# Mutating a nanobody against a DUF1652 domain-containing protein

The target, a DUF1652 domain-containing protein: MDTLTKAEIETALSARLPKCAVKCALNPDGSLSVTVTAHGMDQFTIANINRAHYHGVSGINRLVREIREEMVIARQSFWLSSVG

The starting nanobody (VHH): QVQLVESGGGVVQPGRSLRLSCAASGFISSGSIMGWYRQAPGKQRELVASIDIDDGSLNYADSVKGRFTISRDNSKNTMYLQMNSLKPEDTAVYYCAKITRFLDSIVFYWGQGTQVTVSS

Predicted structure:
Amino acid sequence: MDTLTKAEIETALSARLPKCAVKCALNPDGSLSVTVTAHGMDQFTIANINRAHYHGVSGINRLVREIREEMVIARQSFWLSSVG
Amino acid sequence: QVQLVESGGGVVQPGRSLRLSCAASGFISSGSIMGWYRQAPGKQRELVASIDIDDGSLNYADSVKGRFTISRDNSKNTMYLQMNSLKPEDTAVYYCAKITRFLDSIVFYWGQGTQVTVSS
Repeated sequence: MDTLTKAEIETALSARLPKCAVKCALNPDGSLSVTVTAHGMDQFTIANINRAHYHGVSGINRLVREIREEMVIARQSFWLSSVG
Repeated sequence: QVQLVESGGGVVQPGRSLRLSCAASGFISSGSIMGWYRQAPGKQRELVASIDIDDGSLNYADSVKGRFTISRDNSKNTMYLQMNSLKPEDTAVYYCAKITRFLDSIVFYWGQGTQVTVSS
């Protein structure tokens, strides 16, 4: 994804996260911000992702896995904290 | 499962006050920052005020210093923004945010937003 346009990254992420609305922004320093809206959880933004750490299609797949893991963690934290 | 709920927005005249509340359901872990951001139509979302959960350090945007006060009630798991001397340029949707670490980056969790409109 370090060689892709914002539109290409957004399309690739959206295709791999079909139950989510995904929006991307390229920051002036070349870093990427990704905003995810998923049913049943707060909207979240992962800010200032270093694109140099995510190469090509495997970089897209890595980021998708990390986003999915964050969503799992966020939902689990909510369940643990709902006592009361 | 929504974790952040803002309230207290409304329509007020210049010079008046409003108090925003953000009810957080769930645990706010060590290393988190809680804050208020705002977004006017056609503009980027900007920091208004934030509080570091660990040491209580406060940050304010220059445009609100001396007029706005962020505070937190740990017994109610609620964050507040007291907005005094409101001006038309304070008109925006105000978002409660939780900021925490995500690998090598930062993740923001956003509430739904509450509208504040300052007009004569």

Residues are numbered sequentially along each chain, without an antibody scheme. The structures and effects described here are unverified predictions from a structural model.

The site on the target combines a strand, F44 to A47, with a helical surface that includes E66, E70 and A74. The nanobody's CDR3 and adjoining framework run along that strand: its I106, F108 and W110 form backbone hydrogen bonds with target A47, T45 and Q43, respectively. The starting nanobody serves as the first lead.

## 1. F108→L

In CDR3, F108 pairs with the backbone of target T45 and rests against A47. The predicted verdict on leucine is strongly detrimental.

The mutant has no reliable placement on the target. A branched side chain may be a poor substitute for a flat ring here, but there are no contacts to confirm this.

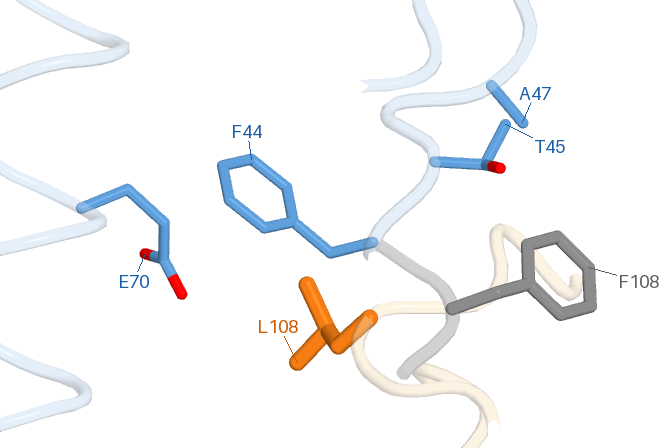
F108→L is overlaid on the earlier pose near target F44, T45, A47 and E70, with the old side chain gray, the new one orange and target residues blue. These views use one predicted model apiece and draw its polar contacts as dashes; a bond that most other predictions lack is treated as absent in the text.

## 2. F108→Y

This mutation adds a hydroxyl to the same ring beside target A47. With F108→Y, the nanobody is predicted to grip the target better, and it becomes the current lead.

Y108 keeps the backbone bond and the A47 contact while also leaning on target T45, and nanobody Y109 gains contact with target D42. Tyrosine probably preserves the ring's fit while covering more of the strand.

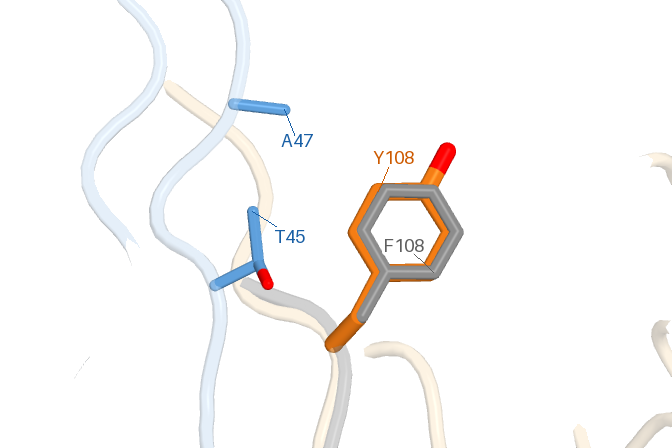
F108→Y is shown with target T45 and A47.

## 3. F102→H and D104→H

In CDR3, F102 lies against target I46, E66 and E70, while D104 grazes target H53. The binder bearing both histidines is expected to stick far worse than the current lead.

H102 only brushes E70, and H104 makes glancing contacts with target N48, I49, H53 and R62. Nanobody L103, S105 and Y109 lose their links to target E66, A47 and D42, respectively. Lost hydrophobic packing may contribute, though this mutant cannot separate the mutations.

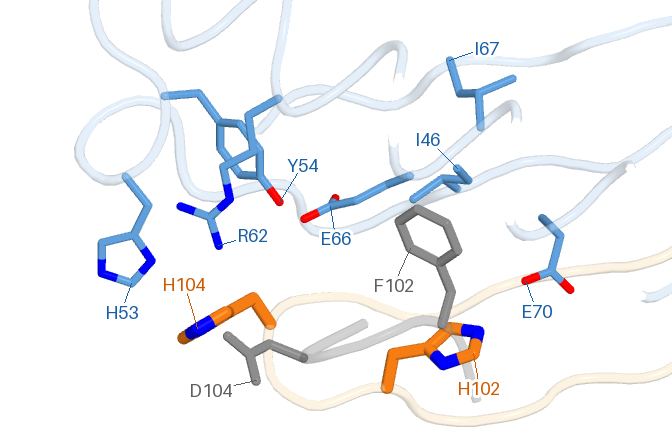
F102→H and D104→H are shown with target I46, H53, R62, E66 and E70.

## 4. V107→T

V107 in CDR3 touches the ring of target F44. The threonine mutant is modelled as highly detrimental.

No dependable bound structure emerges. Threonine has nearly valine's shape, with a hydroxyl replacing a methyl, so polarity beside F44 is the likely problem.

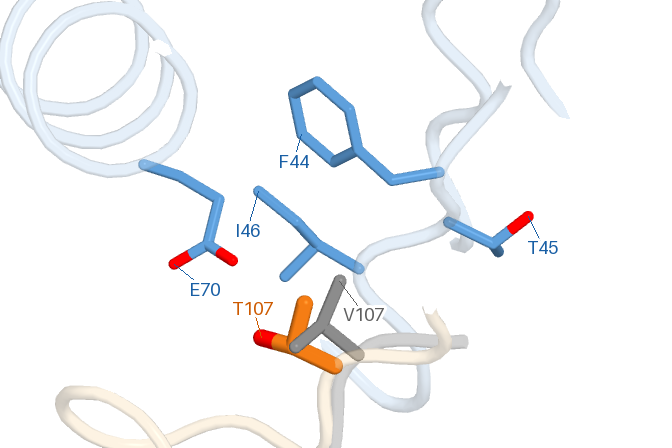
V107→T is shown with target F44, T45, I46 and E70.

## 5. G26→A and Y109→H

G26 in CDR1 skims target S81, while Y109 in CDR3 contacts target D42, F44 and A74 and hydrogen-bonds to E70. With both mutations, the computed grip is far weaker than the current lead's.

H109 retains F44 and the E70 bond but gives up D42 and A74. A26 meets target F78 as nanobody Q1 leaves it, and nanobody V107 gains target E70. The smaller ring at 109 may bridge strand and helix poorly, although neither mutation is tested alone.

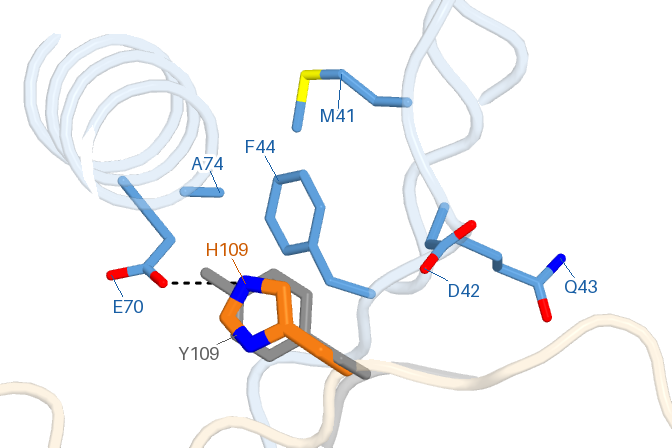
Y109→H is shown with target D42, F44, E70 and A74.

## 6. V107→Q

Glutamine replaces the valine that meets target F44. This binder is predicted to hold on much less well than the current lead.

Its position on the target is uncertain. As with threonine, a polar group seems ill suited here, and extra length does not compensate.

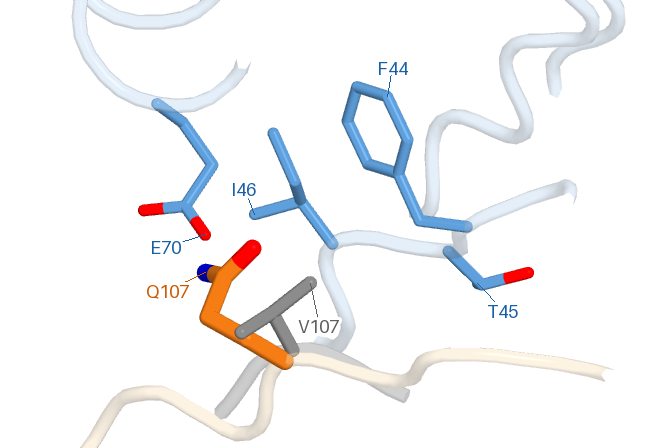
V107→Q is overlaid on the earlier pose near target F44, T45, I46 and E70.

## 7. V107→N

The same valine, against target F44, now becomes asparagine. The computed verdict is severely detrimental.

Again the model finds no convincing complex. Burying an amide costs hydrogen bonds to water, which F44 probably cannot repay.

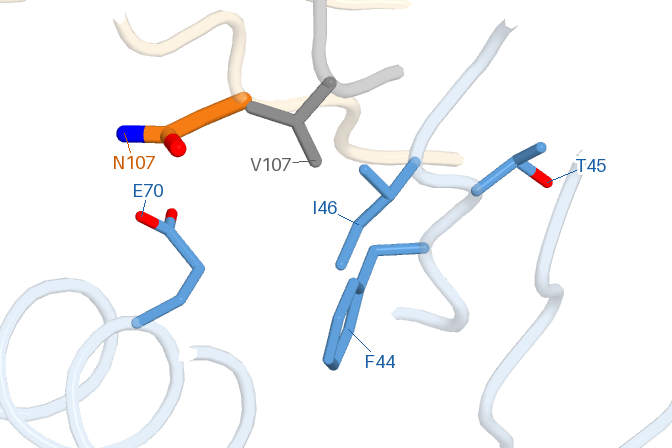
V107→N is overlaid on the earlier pose near target F44, T45, I46 and E70.

## 8. F102→H

Here F102, which contacts target I46, E66 and E70, changes alone. With histidine, the nanobody is expected to grip worse than the current lead.

H102 touches and hydrogen-bonds to E70 but loses I46 and E66. Nanobody V107 gains target E70, while S105 and Y109 lose their links to target A47 and D42. The new polar bond apparently does not repay the lost hydrophobic packing. The drop is milder than in mutant 3, suggesting that D104→H adds harm there.

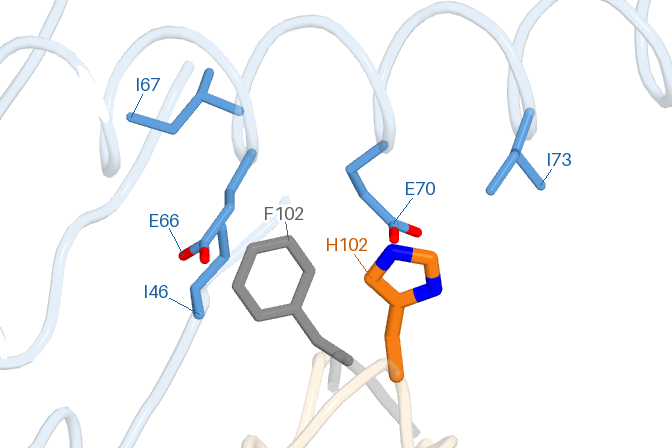
F102→H is shown with target I46, E66, I67 and E70.

## 9. V107→I

Isoleucine adds a carbon to the side chain facing target F44. The binder bearing V107→I is predicted to stick better than the current lead, and takes its place.

I107 keeps F44 and reaches target I46 and E70, although nanobody S105 loses its hydrogen bond to target A47. Unlike the polar replacements, isoleucine likely fills more of the space between strand and helix while keeping it hydrophobic.

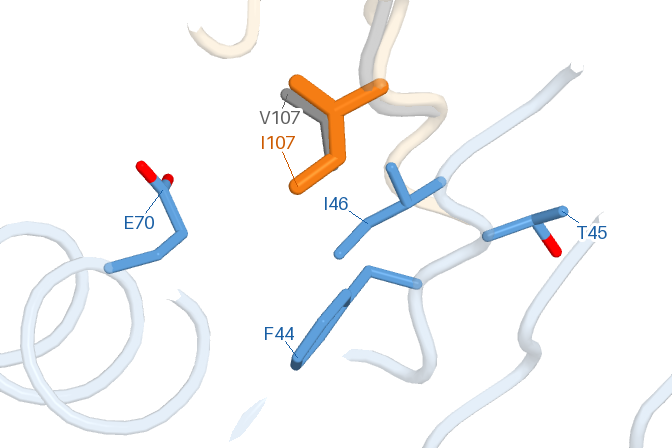
V107→I is shown with target F44, T45, I46 and E70.

## 10. G26→Q

G26 in CDR1 makes only faint contact with target S81. Glutamine is modelled as inconsequential, and the current lead stays.

Q26 settles against target S77. This contact is probably too peripheral to add much.

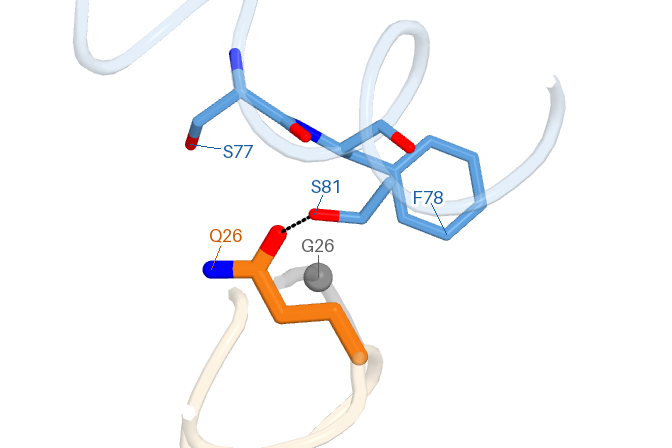
G26→Q is shown with target S77, F78 and S81.

## 11. G26→I and L103→F

G26 lies just within reach of target S81, and L103 in CDR3 rests on target E66. With both mutations, the predicted grip improves, making this mutant the current lead.

I26 only grazes target F78 and S81, and F103 stays on E66. The gains appear elsewhere: nanobody F102 reaches target L63 and I67, and framework Q3 meets F78, though Y108 no longer leans on target T45. Deeper seating of F102 may explain the benefit, but neither mutation can be credited alone.

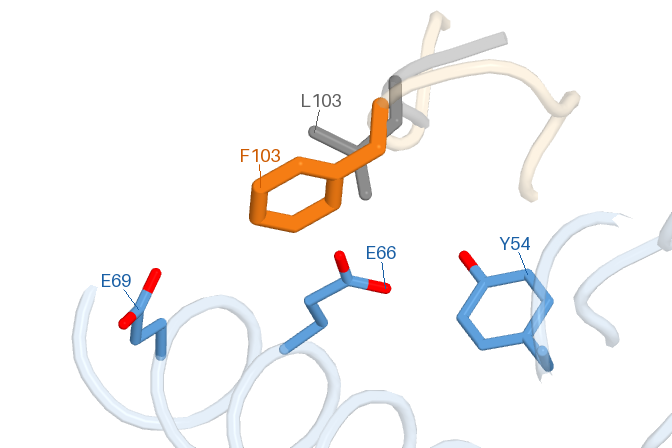
L103→F is shown with target Y54, E66 and E69.

## 12. L58→I

L58 in CDR2 has no lasting contact with the target. The binder bearing isoleucine is expected to stick about as well as the current lead, which is retained.

I58 also stays off the interface, which likely explains the indifference.

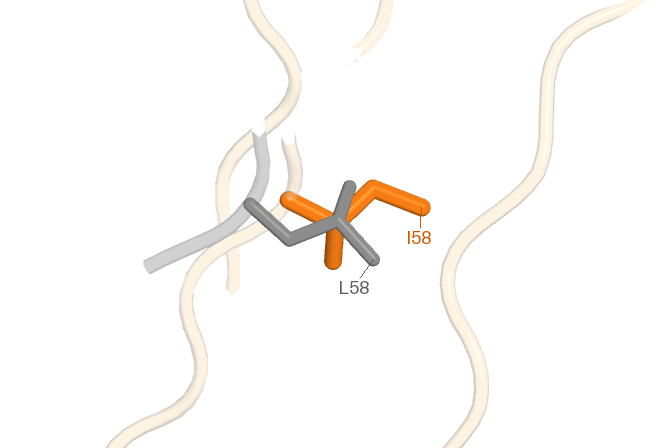
L58→I is shown with no target residue close enough to draw.

## 13. I106→L

I106 in CDR3 pairs with target A47, backbone to backbone. The predicted effect of leucine is negligible, and it is not carried forward.

L106 keeps that bond, though framework L4 loses its packing against target D42. An interaction made by the backbone can presumably tolerate a similar side chain.

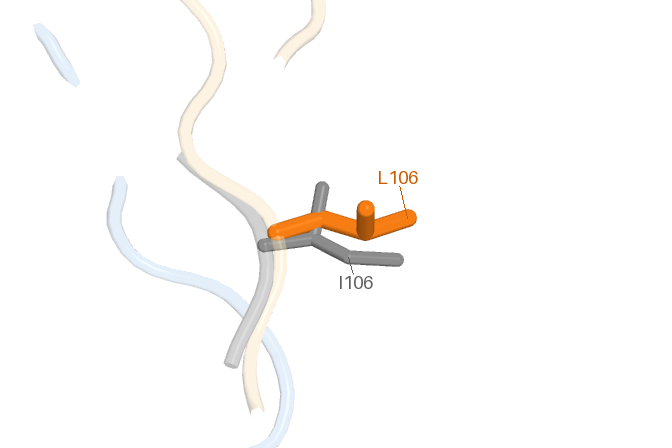
I106→L is shown with no target residue close enough to draw.

## 14. I107→V and Y108→H

I107 contacts target F44, I46 and E70, while Y108 pairs with target T45 and covers A47. With these mutations, the modelled grip is far worse than the current lead's.

The mutant cannot be placed with confidence. Earlier leads dock with valine at 107, so suspicion falls on H108 or the combination, but histidine is not tested alone.

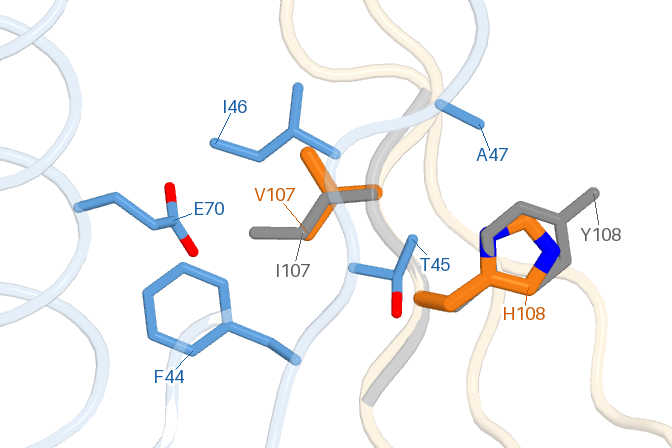
I107→V and Y108→H are overlaid on the earlier pose near target F44 to A47 and E70.

## 15. S105→A and Y108→D

S105 in CDR3 lightly brushes target I46 to I49, and Y108 lies along target T45 and A47. The predicted verdict on this pair is strongly detrimental.

No trustworthy bound arrangement is found. Aspartate removes the ring, adds a charge and is generally a poor strand former, which makes it a plausible cause, though S105→A may contribute.

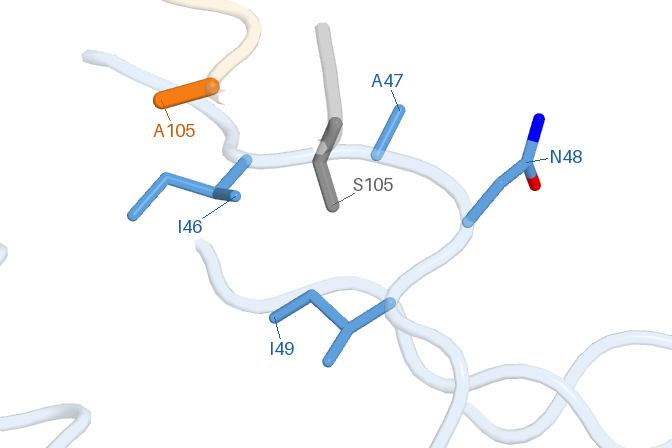
S105→A is overlaid on the earlier pose near target I46, A47, N48 and I49.

## 16. G31→N

G31 in CDR1 does not consistently touch the target. The binder bearing asparagine is computed to hold about as well as the current lead, which stays.

N31 finds no stable partner either. Framework L4 loses its packing against target D42, apparently at little cost.

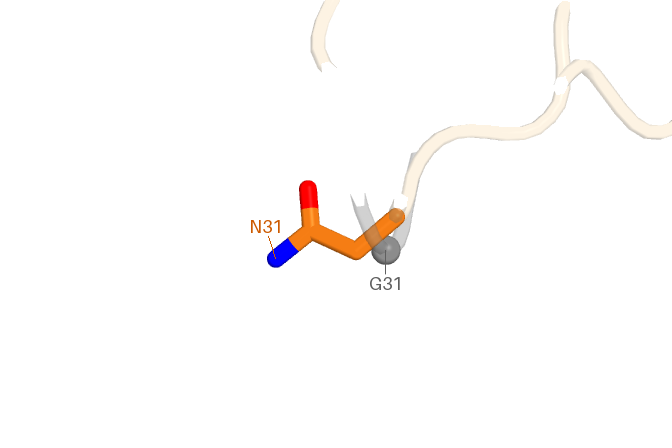
G31→N is shown with no target residue close enough to draw.

## 17. Y109→R

Y109 sits against target F44, E70 and A74 and hydrogen-bonds to E70. With arginine, the nanobody is predicted to grip worse than the current lead.

R109 forms a salt bridge with E70 and touches target D42, but leaves F44 and A74. Nanobody L4 and F102 lose packing against target D42 and L63, and S25 loses a backbone hydrogen bond to target S81. As the mutant containing H109 also hints, a polar link to E70 seems insufficient without tyrosine's broad packing.

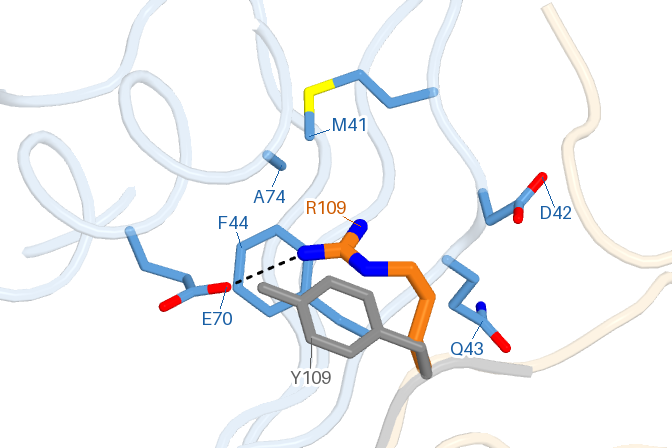
Y109→R is shown with target D42, F44, E70 and A74.

## 18. Y108→A

Alanine removes the ring that covers target A47 from the residue paired with T45. The modelled verdict is detrimental, so the current lead stands.

A108 keeps the backbone bond, and nanobody I106 now leans on A47, but the L4 packing against target D42 and the S25 bond to target S81 disappear. The ring probably reinforces the strand pairing without being essential to it. The contacts do not explain why alanine preserves the pose when leucine, in an earlier design, does not.

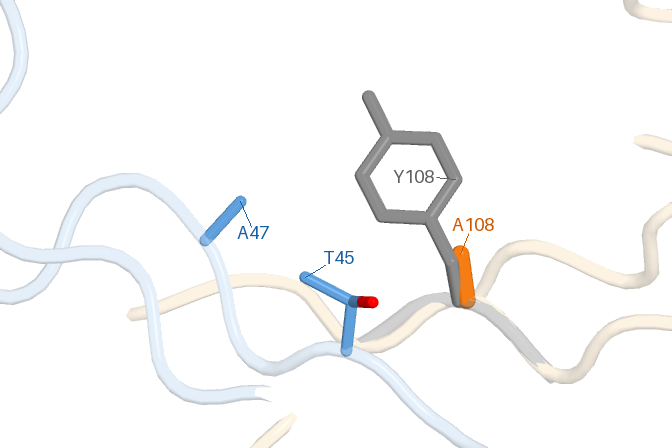
Y108→A is shown with target T45 and A47.

## The resulting nanobody

The best design is mutant 11, which carries G26→I, L103→F, V107→I and F108→Y. It is predicted to bind far better than the starting nanobody, with a confidently modelled interface.

Its sequence: QVQLVESGGGVVQPGRSLRLSCAASIFISSGSIMGWYRQAPGKQRELVASIDIDDGSLNYADSVKGRFTISRDNSKNTMYLQMNSLKPEDTAVYYCAKITRFFDSIIYYWGQGTQVTVSS

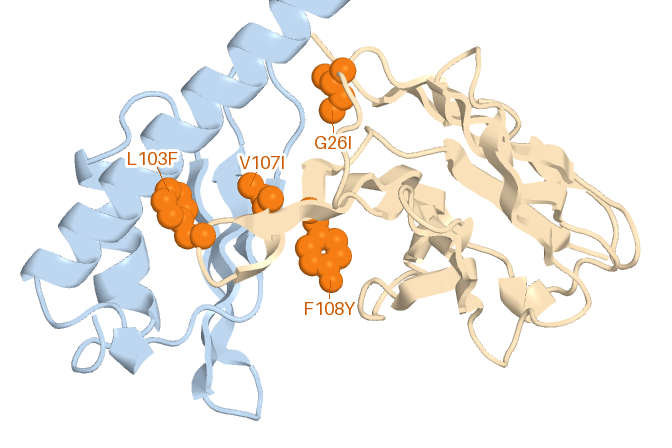
The final complex is shown with the target pale blue, the nanobody pale orange and the side chains that differ from the start as orange spheres.

## What this target wants from a binder

The predictions favor a binder that pairs its backbone with target A47, T45 and Q43 through positions 106, 108 and 110, then supports that pairing with hydrophobic and aromatic side chains.

On the nanobody, position 107 does best with nonpolar isoleucine against target F44 and I46. Position 108 favors tyrosine, ahead of phenylalanine, over target A47. Phenylalanine at 102 reaches target I46, L63 and I67, and tyrosine at 109 spans target F44 and A74 while hydrogen-bonding to E70. Nanobody I26 and F103 are favored as a pair, whereas the single mutations tried at 26, 31, 58 and 106 make little difference.

The predictions argue against polar residues at 107, leucine or alanine at 108, and probably histidine or aspartate there too. They also discourage trading the packing at 102 or 109 for a hydrogen bond or salt bridge to target E70: despite its glutamates, this site appears to reward nonpolar contact most.